# Nanobody mutations against a nucleotidyltransferase domain-containing protein

The target was a nucleotidyltransferase domain-containing protein from the Bacillus cereus group.

Target sequence: MNEKAQKELHTLVKQITNTNQEVVKVILFGSYAYGSPNEDSDFDLCVLVNDTVENVREIRKQIHLSVYEIMETPIDLMVYQVSKFKARASNVVTLEYKIDKEGVVLHGEQ

Starting nanobody, numbered sequentially along the chain: QVQLVESGGGLVQVGGSLRLSCVVSGSLFDISSVGWYRQAPGKRREMVADISEGGSTKYAGSVKGRFTISRDNAKKTSYLQMNNVKPEDTGVYYCRLKLLSQYWGQGTQVTVSS

Here is the predicted structure of the unmutated complex.
Amino acid sequence: MNEKAQKELHTLVKQITNTNQEVVKVILFGSYAYGSPNEDSDFDLCVLVNDTVENVREIRKQIHLSVYEIMETPIDLMVYQVSKFKARASNVVTLEYKIDKEGVVLHGEQ
Amino acid sequence: QVQLVESGGGLVQVGGSLRLSCVVSGSLFDISSVGWYRQAPGKRREMVADISEGGSTKYAGSVKGRFTISRDNAKKTSYLQMNNVKPEDTGVYYCRLKLLSQYWGQGTQVTVSS
Repeated sequence: MNEKAQKELHTLVKQITNTNQEVVKVILFGSYAYGSPNEDSDFDLCVLVNDTVENVREIRKQIHLSVYEIMETPIDLMVYQVSKFKARASNVVTLEYKIDKEGVVLHGEQ
Repeated sequence: QVQLVESGGGLVQVGGSLRLSCVVSGSLFDISSVGWYRQAPGKRREMVADISEGGSTKYAGSVKGRFTISRDNAKKTSYLQMNNVKPEDTGVYYCRLKLLSQYWGQGTQVTVSS
């Protein structure tokens, strides 16, 4: 991963985690994690939040708004409560399984 | 391009002191952790000390209290101050920069003599 992408991701993750205290983990997936990204590729981010969060759609909106002014590469956000993500990732045919096994952890414990 | 250059190695007597430097080129230094590793003849490369981008430090038990890692973000440089050196501190010392990728220097030899 080139220097520019590493700096952009570092900045994005810092902003996400500093402004959204319910975030416990951020995982990069897609072309930047395990593919061949090009100039038009988005950052694919999977964000895990505390199970106490009731409105995941509202947290997703807040995260997107928090990074809108600083993002250069467009981002694609998937947001889950931790337990919901783990339940889906236990099934080997899901996208969540691939994210869990092959994704790059940018924030939080593996 | 990220490049790391270690310097300051050499011959030092048991109980003496030596200061290693690692100068980093490129744009990642300020946001990356820096580690110092060493490899003695016939042994695996091992972590000696680590300093996060925020300044938090971690040390191997064998060097705790004797070695100090630091960083100067203005100079893009990490330092390893080695005090009260012992024969087992002999080896090649490597600097490592890590964010999402990791980068290594070529190493600097430290030889502790009696």

All structures here were modelled, and every effect on binding is a prediction, not a measurement.

## Asparagine in place of Leu28

The first candidate changed the binder's Leu28, in CDR1, whose contacts were unknown because the starting design could not be docked reliably. In this binder, asparagine was predicted to reduce binding. Its placement was also uncertain, leaving no structural explanation.

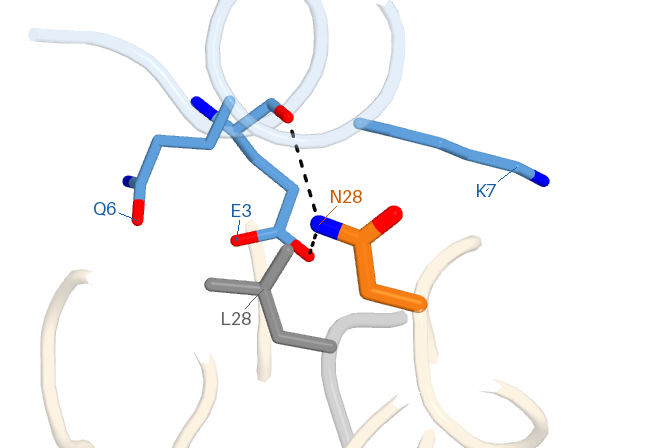
Asparagine in place of Leu28 near target Glu3, Gln6 and Lys7, with the old side chain gray, the new one orange and target residues blue. Throughout, dashed lines are the polar contacts of just the one model drawn; only those that persist from model to model count as bonds in the text.

## Methionine in place of Leu99 and Tyr103

Neither of these CDR3 residues had established contacts. The predicted change in binding for the two methionines was a decrease. Again no dependable complex emerged, and the starting sequence remained the working design.

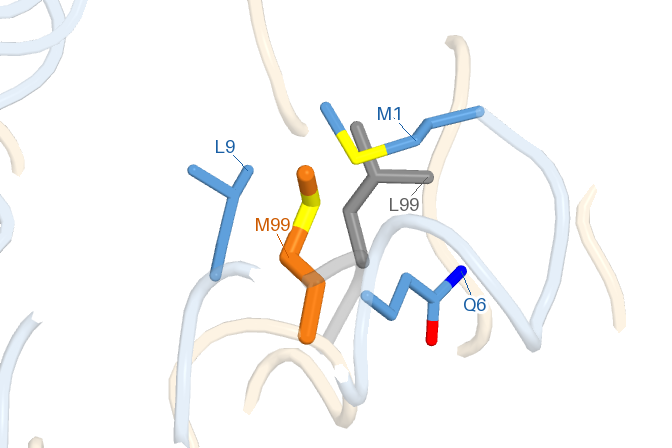
Methionine overlaid on Leu99, near target Met1, Gln6 and Leu9.

## Threonine in place of Leu99

Leu99, its partners still unknown, was next changed alone. Introducing threonine increased the predicted affinity, and this candidate became the working design. Thr99 only grazed the target's Gln6, too little contact to explain the gain.

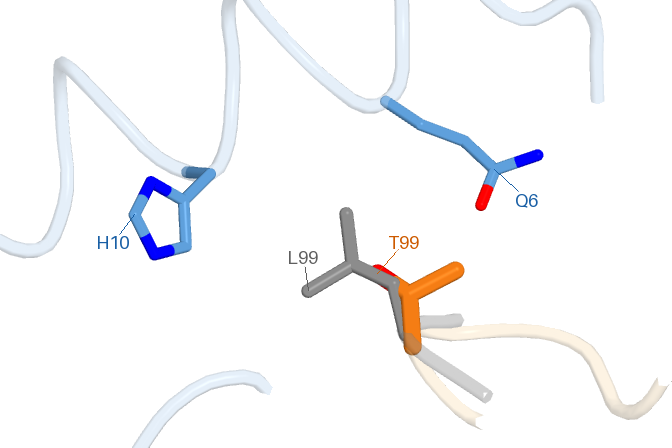
Threonine in place of Leu99, near target Gln6 and His10.

## Valine in place of Leu100 and Ser101

In CDR3, Leu100 rested against the target's Met1, Gln6 and Leu106, while Ser101 brushed Gln6. Within the binder, the double change raised the computed affinity and was carried forward.

Val100 kept those partners and added target Leu9, Val101 packed against Gln6, and both made backbone hydrogen bonds to Gln6. The binder's Thr99 also settled against Gln6, while its Ser27 and Leu28 engaged target Lys7. Valine favors an extended backbone and may have set the loop up for hydrogen bonding, though neither mutation could be credited alone.

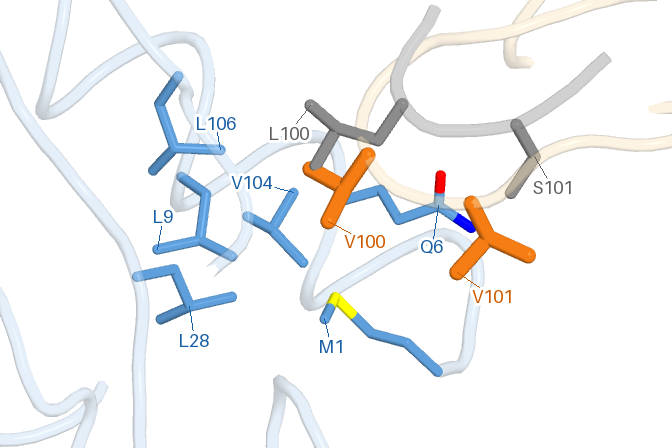
Valines in place of Leu100 and Ser101, near target Met1, Gln6, Leu9 and Leu106.

## Leucine in place of Ile31, isoleucine in place of Tyr103

Ile31, in CDR1, lay against the target's Lys7 and His10, and Tyr103 hydrogen-bonded to target Gln6. In this binder, the pair was predicted to reduce binding sharply. The model no longer placed the nanobody reliably. Isoleucine lacks tyrosine's hydroxyl and leucine branches differently from isoleucine, so either could have disturbed the fit.

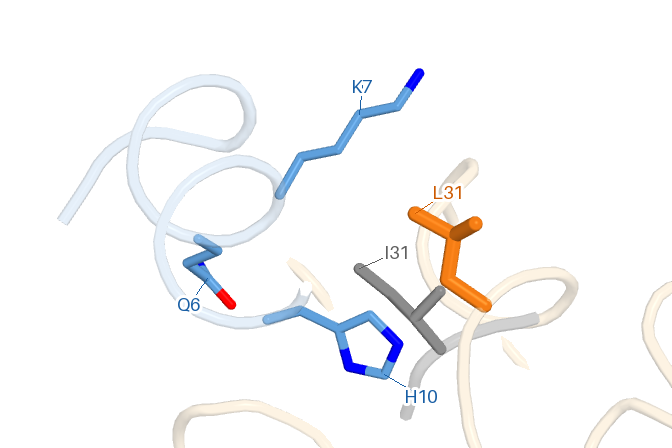
Leucine in place of Ile31, near target Gln6, Lys7 and His10.

## Serine in place of Gly26, proline in place of Val100

Gly26, in CDR1, skimmed the target's Glu3. Val100 contacted target Met1, Leu9 and Leu106, and held Gln6 through packing and its backbone. The expected effect of the two mutations was weaker binding.

Ser26 gained a hydrogen bond to Glu3 and Thr99 one to Gln6, but the binder's Val2 and Ser27 lost their grip on Glu3. Pro100, which has no backbone NH, lost both the Gln6 hydrogen bond and the Leu9 contact. The new bonds apparently did not repay these losses.

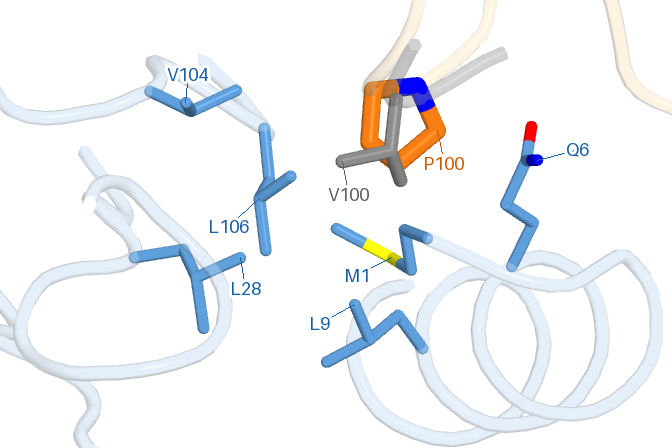
Proline in place of Val100, near target Met1, Gln6, Leu9 and Leu106.

## Lysine in place of Leu28, glutamine in place of Tyr103

The binder's Leu28 nestled against Glu3, Gln6 and Lys7 on a target helix, and Tyr103 bonded to Gln6. Introducing both mutations greatly decreased the predicted affinity. No trustworthy arrangement remained. A positive charge beside Lys7 may have been unfavorable, but the loss of tyrosine could also have been responsible.

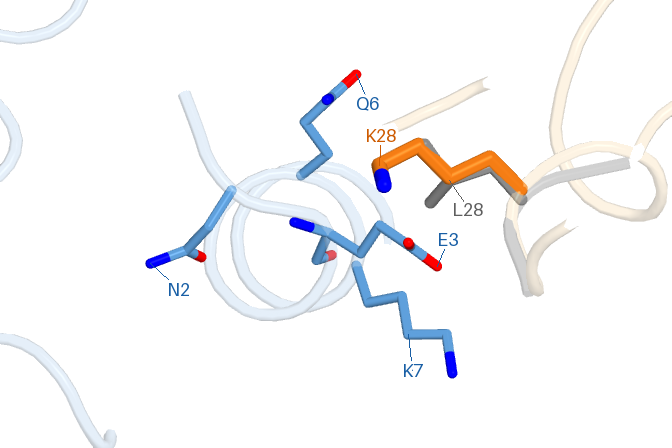
Lysine overlaid on binder Leu28, near target Glu3, Gln6 and Lys7.

## Threonine in place of Tyr103

This candidate changed only the tyrosine that hydrogen-bonded to target Gln6. Within the binder, the change strongly lowered the computed affinity. The docking became uncertain. Threonine retains a hydroxyl, but probably holds it too near the backbone to reach Gln6.

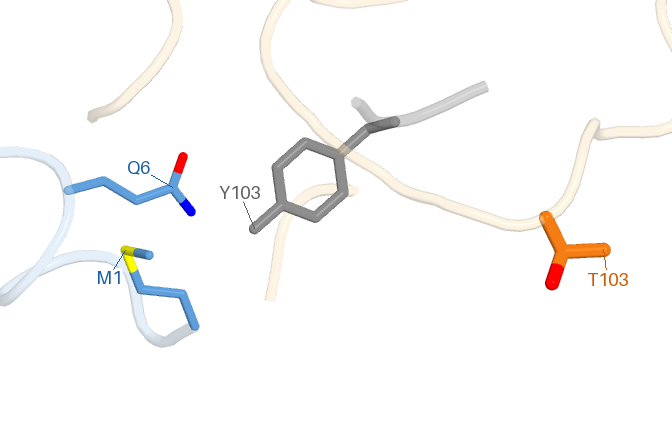
Threonine overlaid on Tyr103, near target Met1 and Gln6.

## Leucine in place of Ile31, arginine in place of Glu53

Both residues packed against the target's His10. Ile31 also touched Lys7, and Glu53, in CDR2, hydrogen-bonded to the histidine. In this binder, the combination was predicted to reduce binding greatly. No clear binding mode survived. Arginine reversed the charge near target Lys14, a plausible source of repulsion, although its effect could not be separated from that of leucine.

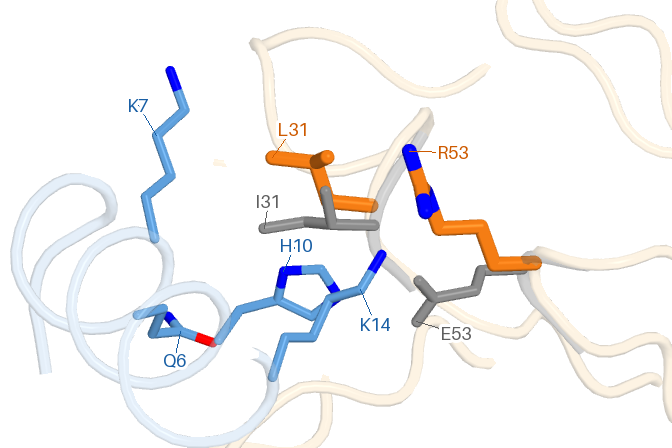
Leucine and arginine overlaid on Ile31 and Glu53, near target Gln6, Lys7, His10 and Lys14.

## Leucine in place of Gly26, arginine in place of Tyr103

Gly26 made glancing contact with target Glu3, and Tyr103 supplied its bond to Gln6. The predicted change in binding was a large decrease. The complex could not be modelled with confidence. Leucine may have crowded CDR1, or flexible arginine may have been a poor substitute for a rigid ring.

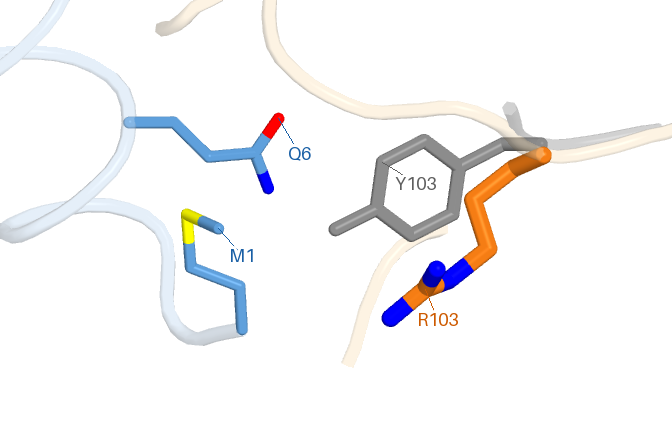
Arginine overlaid on Tyr103, near target Met1 and Gln6.

## Isoleucine in place of Tyr103

Here isoleucine replaced the partner of target Gln6 with Ile31 left intact. Introducing it sharply decreased the predicted affinity. The nanobody again lacked a settled position, consistent with a need for tyrosine's reach and hydroxyl. This mutation alone could therefore have accounted for the earlier result with Leu31.

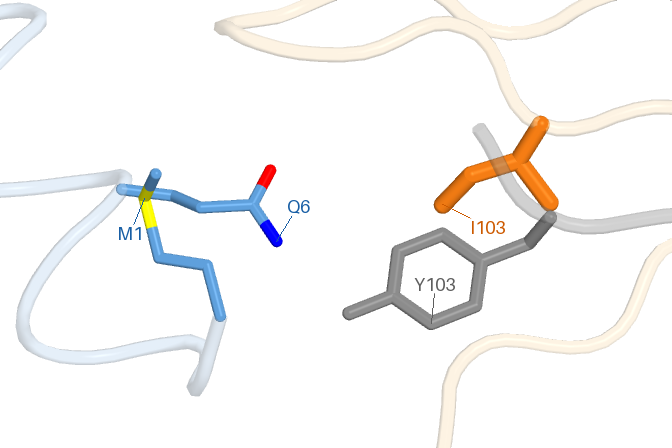
Isoleucine in place of Tyr103, near target Met1 and Gln6.

## Glutamine in place of Ser27, serine in place of Val100

Ser27 hydrogen-bonded to the target's Glu3 and Lys7, holding Glu3 through its backbone too. Val100 bonded to Gln6 and covered target Met1, Leu9 and Leu106. Within the binder, the paired change greatly weakened the modelled affinity. No credible pose was found. Glutamine may have been too long for serine's bonds, and serine too small and polar for valine's hydrophobic surroundings.

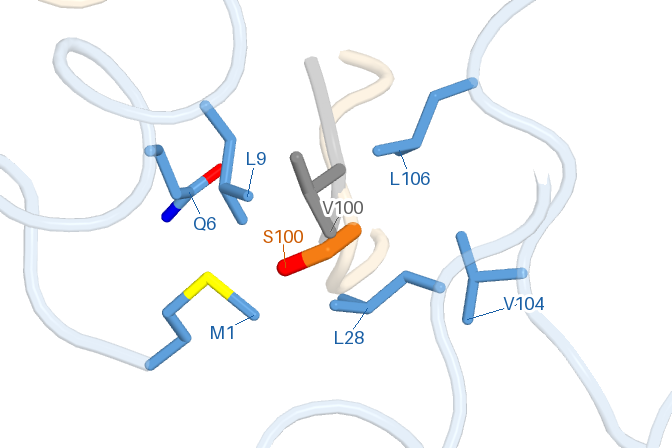
Serine overlaid on Val100, near target Met1, Gln6, Leu9 and Leu106.

## Aspartate in place of Gly54, phenylalanine in place of Thr99

Gly54, in CDR2, had no lasting contact with the target, and Thr99 packed only against Gln6. In this binder, the pair was predicted to boost binding greatly, and it entered the working design.

Phe99 spread across target Gln6, Leu9, His10 and Leu106, while Val100 gave up Leu106. Ser27 traded its hydrogen bond to Lys7 for packing. Asp54 made no steady contact, so the ring bridging the target's helix and strand was the likelier cause, though it was not tested alone.

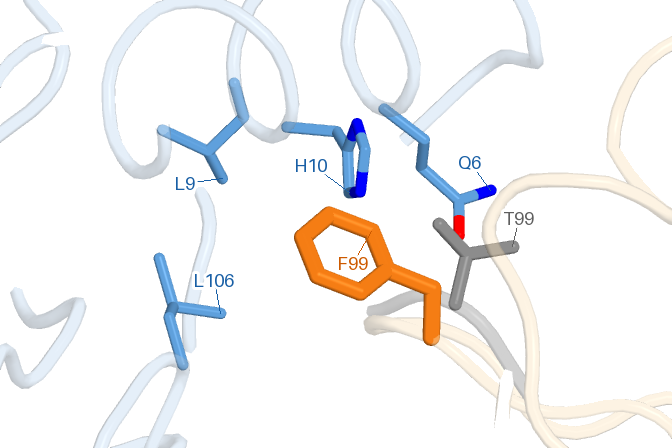
Phenylalanine in place of Thr99, near target Gln6, Leu9, His10 and Leu106.

## Isoleucine in place of Tyr103, alongside Phe99

Tyr103 still hydrogen-bonded to target Gln6 in the new working design. The computed effect of isoleucine was a large drop in binding.

This time a pose persisted, with Ile103 making no steady target contact. Val101 lost its backbone bond to Gln6, and the binder's Ser27 and Leu28 stopped packing on Lys7. Ser27 regained its Lys7 hydrogen bond and Ile31 reached Gln6, evidently without compensating. Tyrosine thus seemed to support neighboring contacts as well as its own.

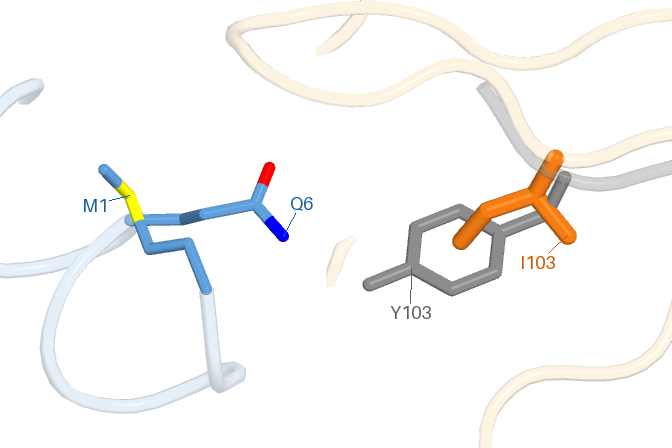
Isoleucine in place of Tyr103, beside target Met1 and Gln6.

## Serine in place of Ile31

Ile31 leaned on the target's Lys7 and His10. Introducing serine greatly decreased the predicted affinity. The docking was no longer reliable. Lysine's carbon chain and histidine's ring offer surfaces for nonpolar packing, which a small polar residue probably could not cover.

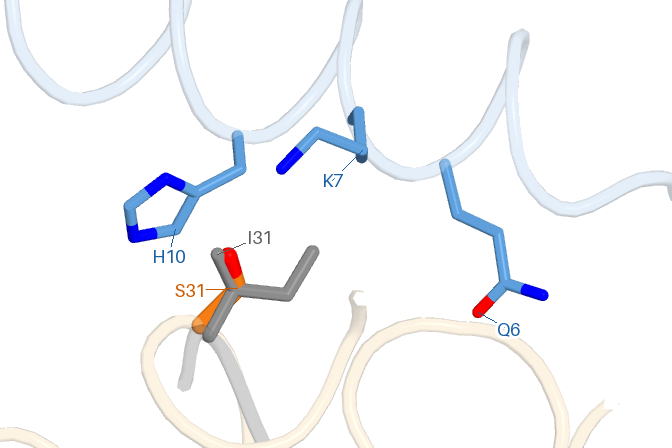
Serine in place of Ile31, near target Gln6, Lys7 and His10.

## Glutamine in place of Phe99

Phe99 lay across target Gln6, Leu9, His10 and Leu106. Within the binder, the change to glutamine lowered the expected affinity. Gln99 only brushed Gln6 and His10 and lost both leucines. Since Asp54 was retained, this supported a contribution from the ring itself. Hydrophobicity alone seemed insufficient, as threonine had earlier outperformed leucine here.

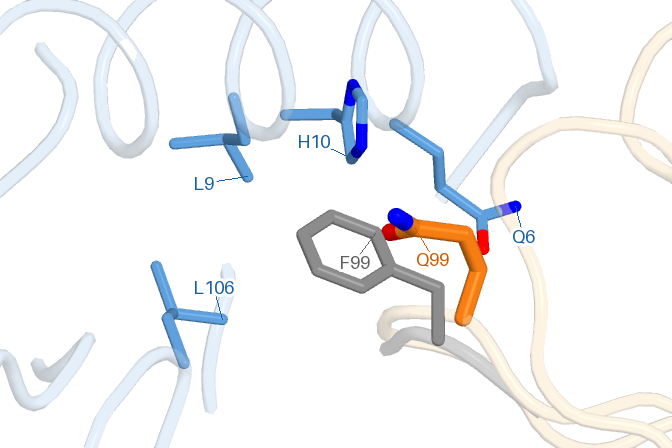
Glutamine in place of Phe99, near target Gln6, Leu9, His10 and Leu106.

## Tyrosine in place of Phe99, glutamate in place of Gln102

Phe99 occupied the same patch, while Gln102, also in CDR3, had no persistent target partner. In this binder, the two mutations were predicted to boost binding, and both were kept. Tyr99 preserved the packing against target Gln6, Leu9, His10 and Leu106, and Glu102 made no steady contact. The contacts did not explain the gain or show which mutation produced it.

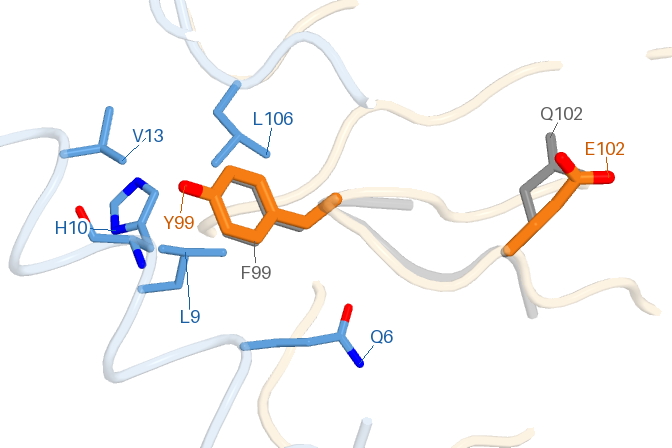
Tyrosine in place of Phe99 and glutamate in place of Gln102, with target Gln6, Leu9, His10, Val13 and Leu106.

## The final design and the target's preferences

This candidate was the best overall, with a confidently modelled interface and far stronger predicted binding than the start. It carried Asp54, Tyr99, Val100, Val101 and Glu102.

Final sequence: QVQLVESGGGLVQVGGSLRLSCVVSGSLFDISSVGWYRQAPGKRREMVADISEDGSTKYAGSVKGRFTISRDNAKKTSYLQMNNVKPEDTGVYYCRLKYVVEYWGQGTQVTVSS

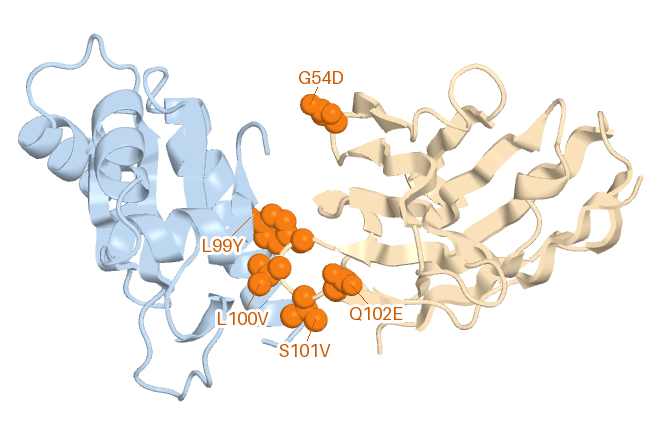
The final complex, with the target pale blue, the binder pale orange and side chains that differ from the start as orange spheres.

The predictions favored a binder built around the target's N-terminal helix, especially Gln6. In CDR3, they favored an aromatic ring at 99 spanning target Gln6, Leu9, His10 and Leu106, and tyrosine at 103 hydrogen-bonding to Gln6. Valines suited 100 and 101, where both backbones bonded to Gln6 and both residues packed against target Met1, with Val100 also reaching the target's Leu28.

Along the helix, the favored design kept small, polar Ser27 bonding to target Glu3, with framework Val2 packed alongside. Its nonpolar Leu28 and Ile31 covered Lys7, and its acidic Glu53 hydrogen-bonded to His10 and formed a salt bridge with Lys14.

The predictions argued most directly against threonine or isoleucine at 103, serine at 31 and glutamine at 99. Larger residues at 26 or 27, lysine at 28, leucine at 31, arginine at 53, and proline or serine at 100 also fared poorly, but each was tested only alongside another mutation.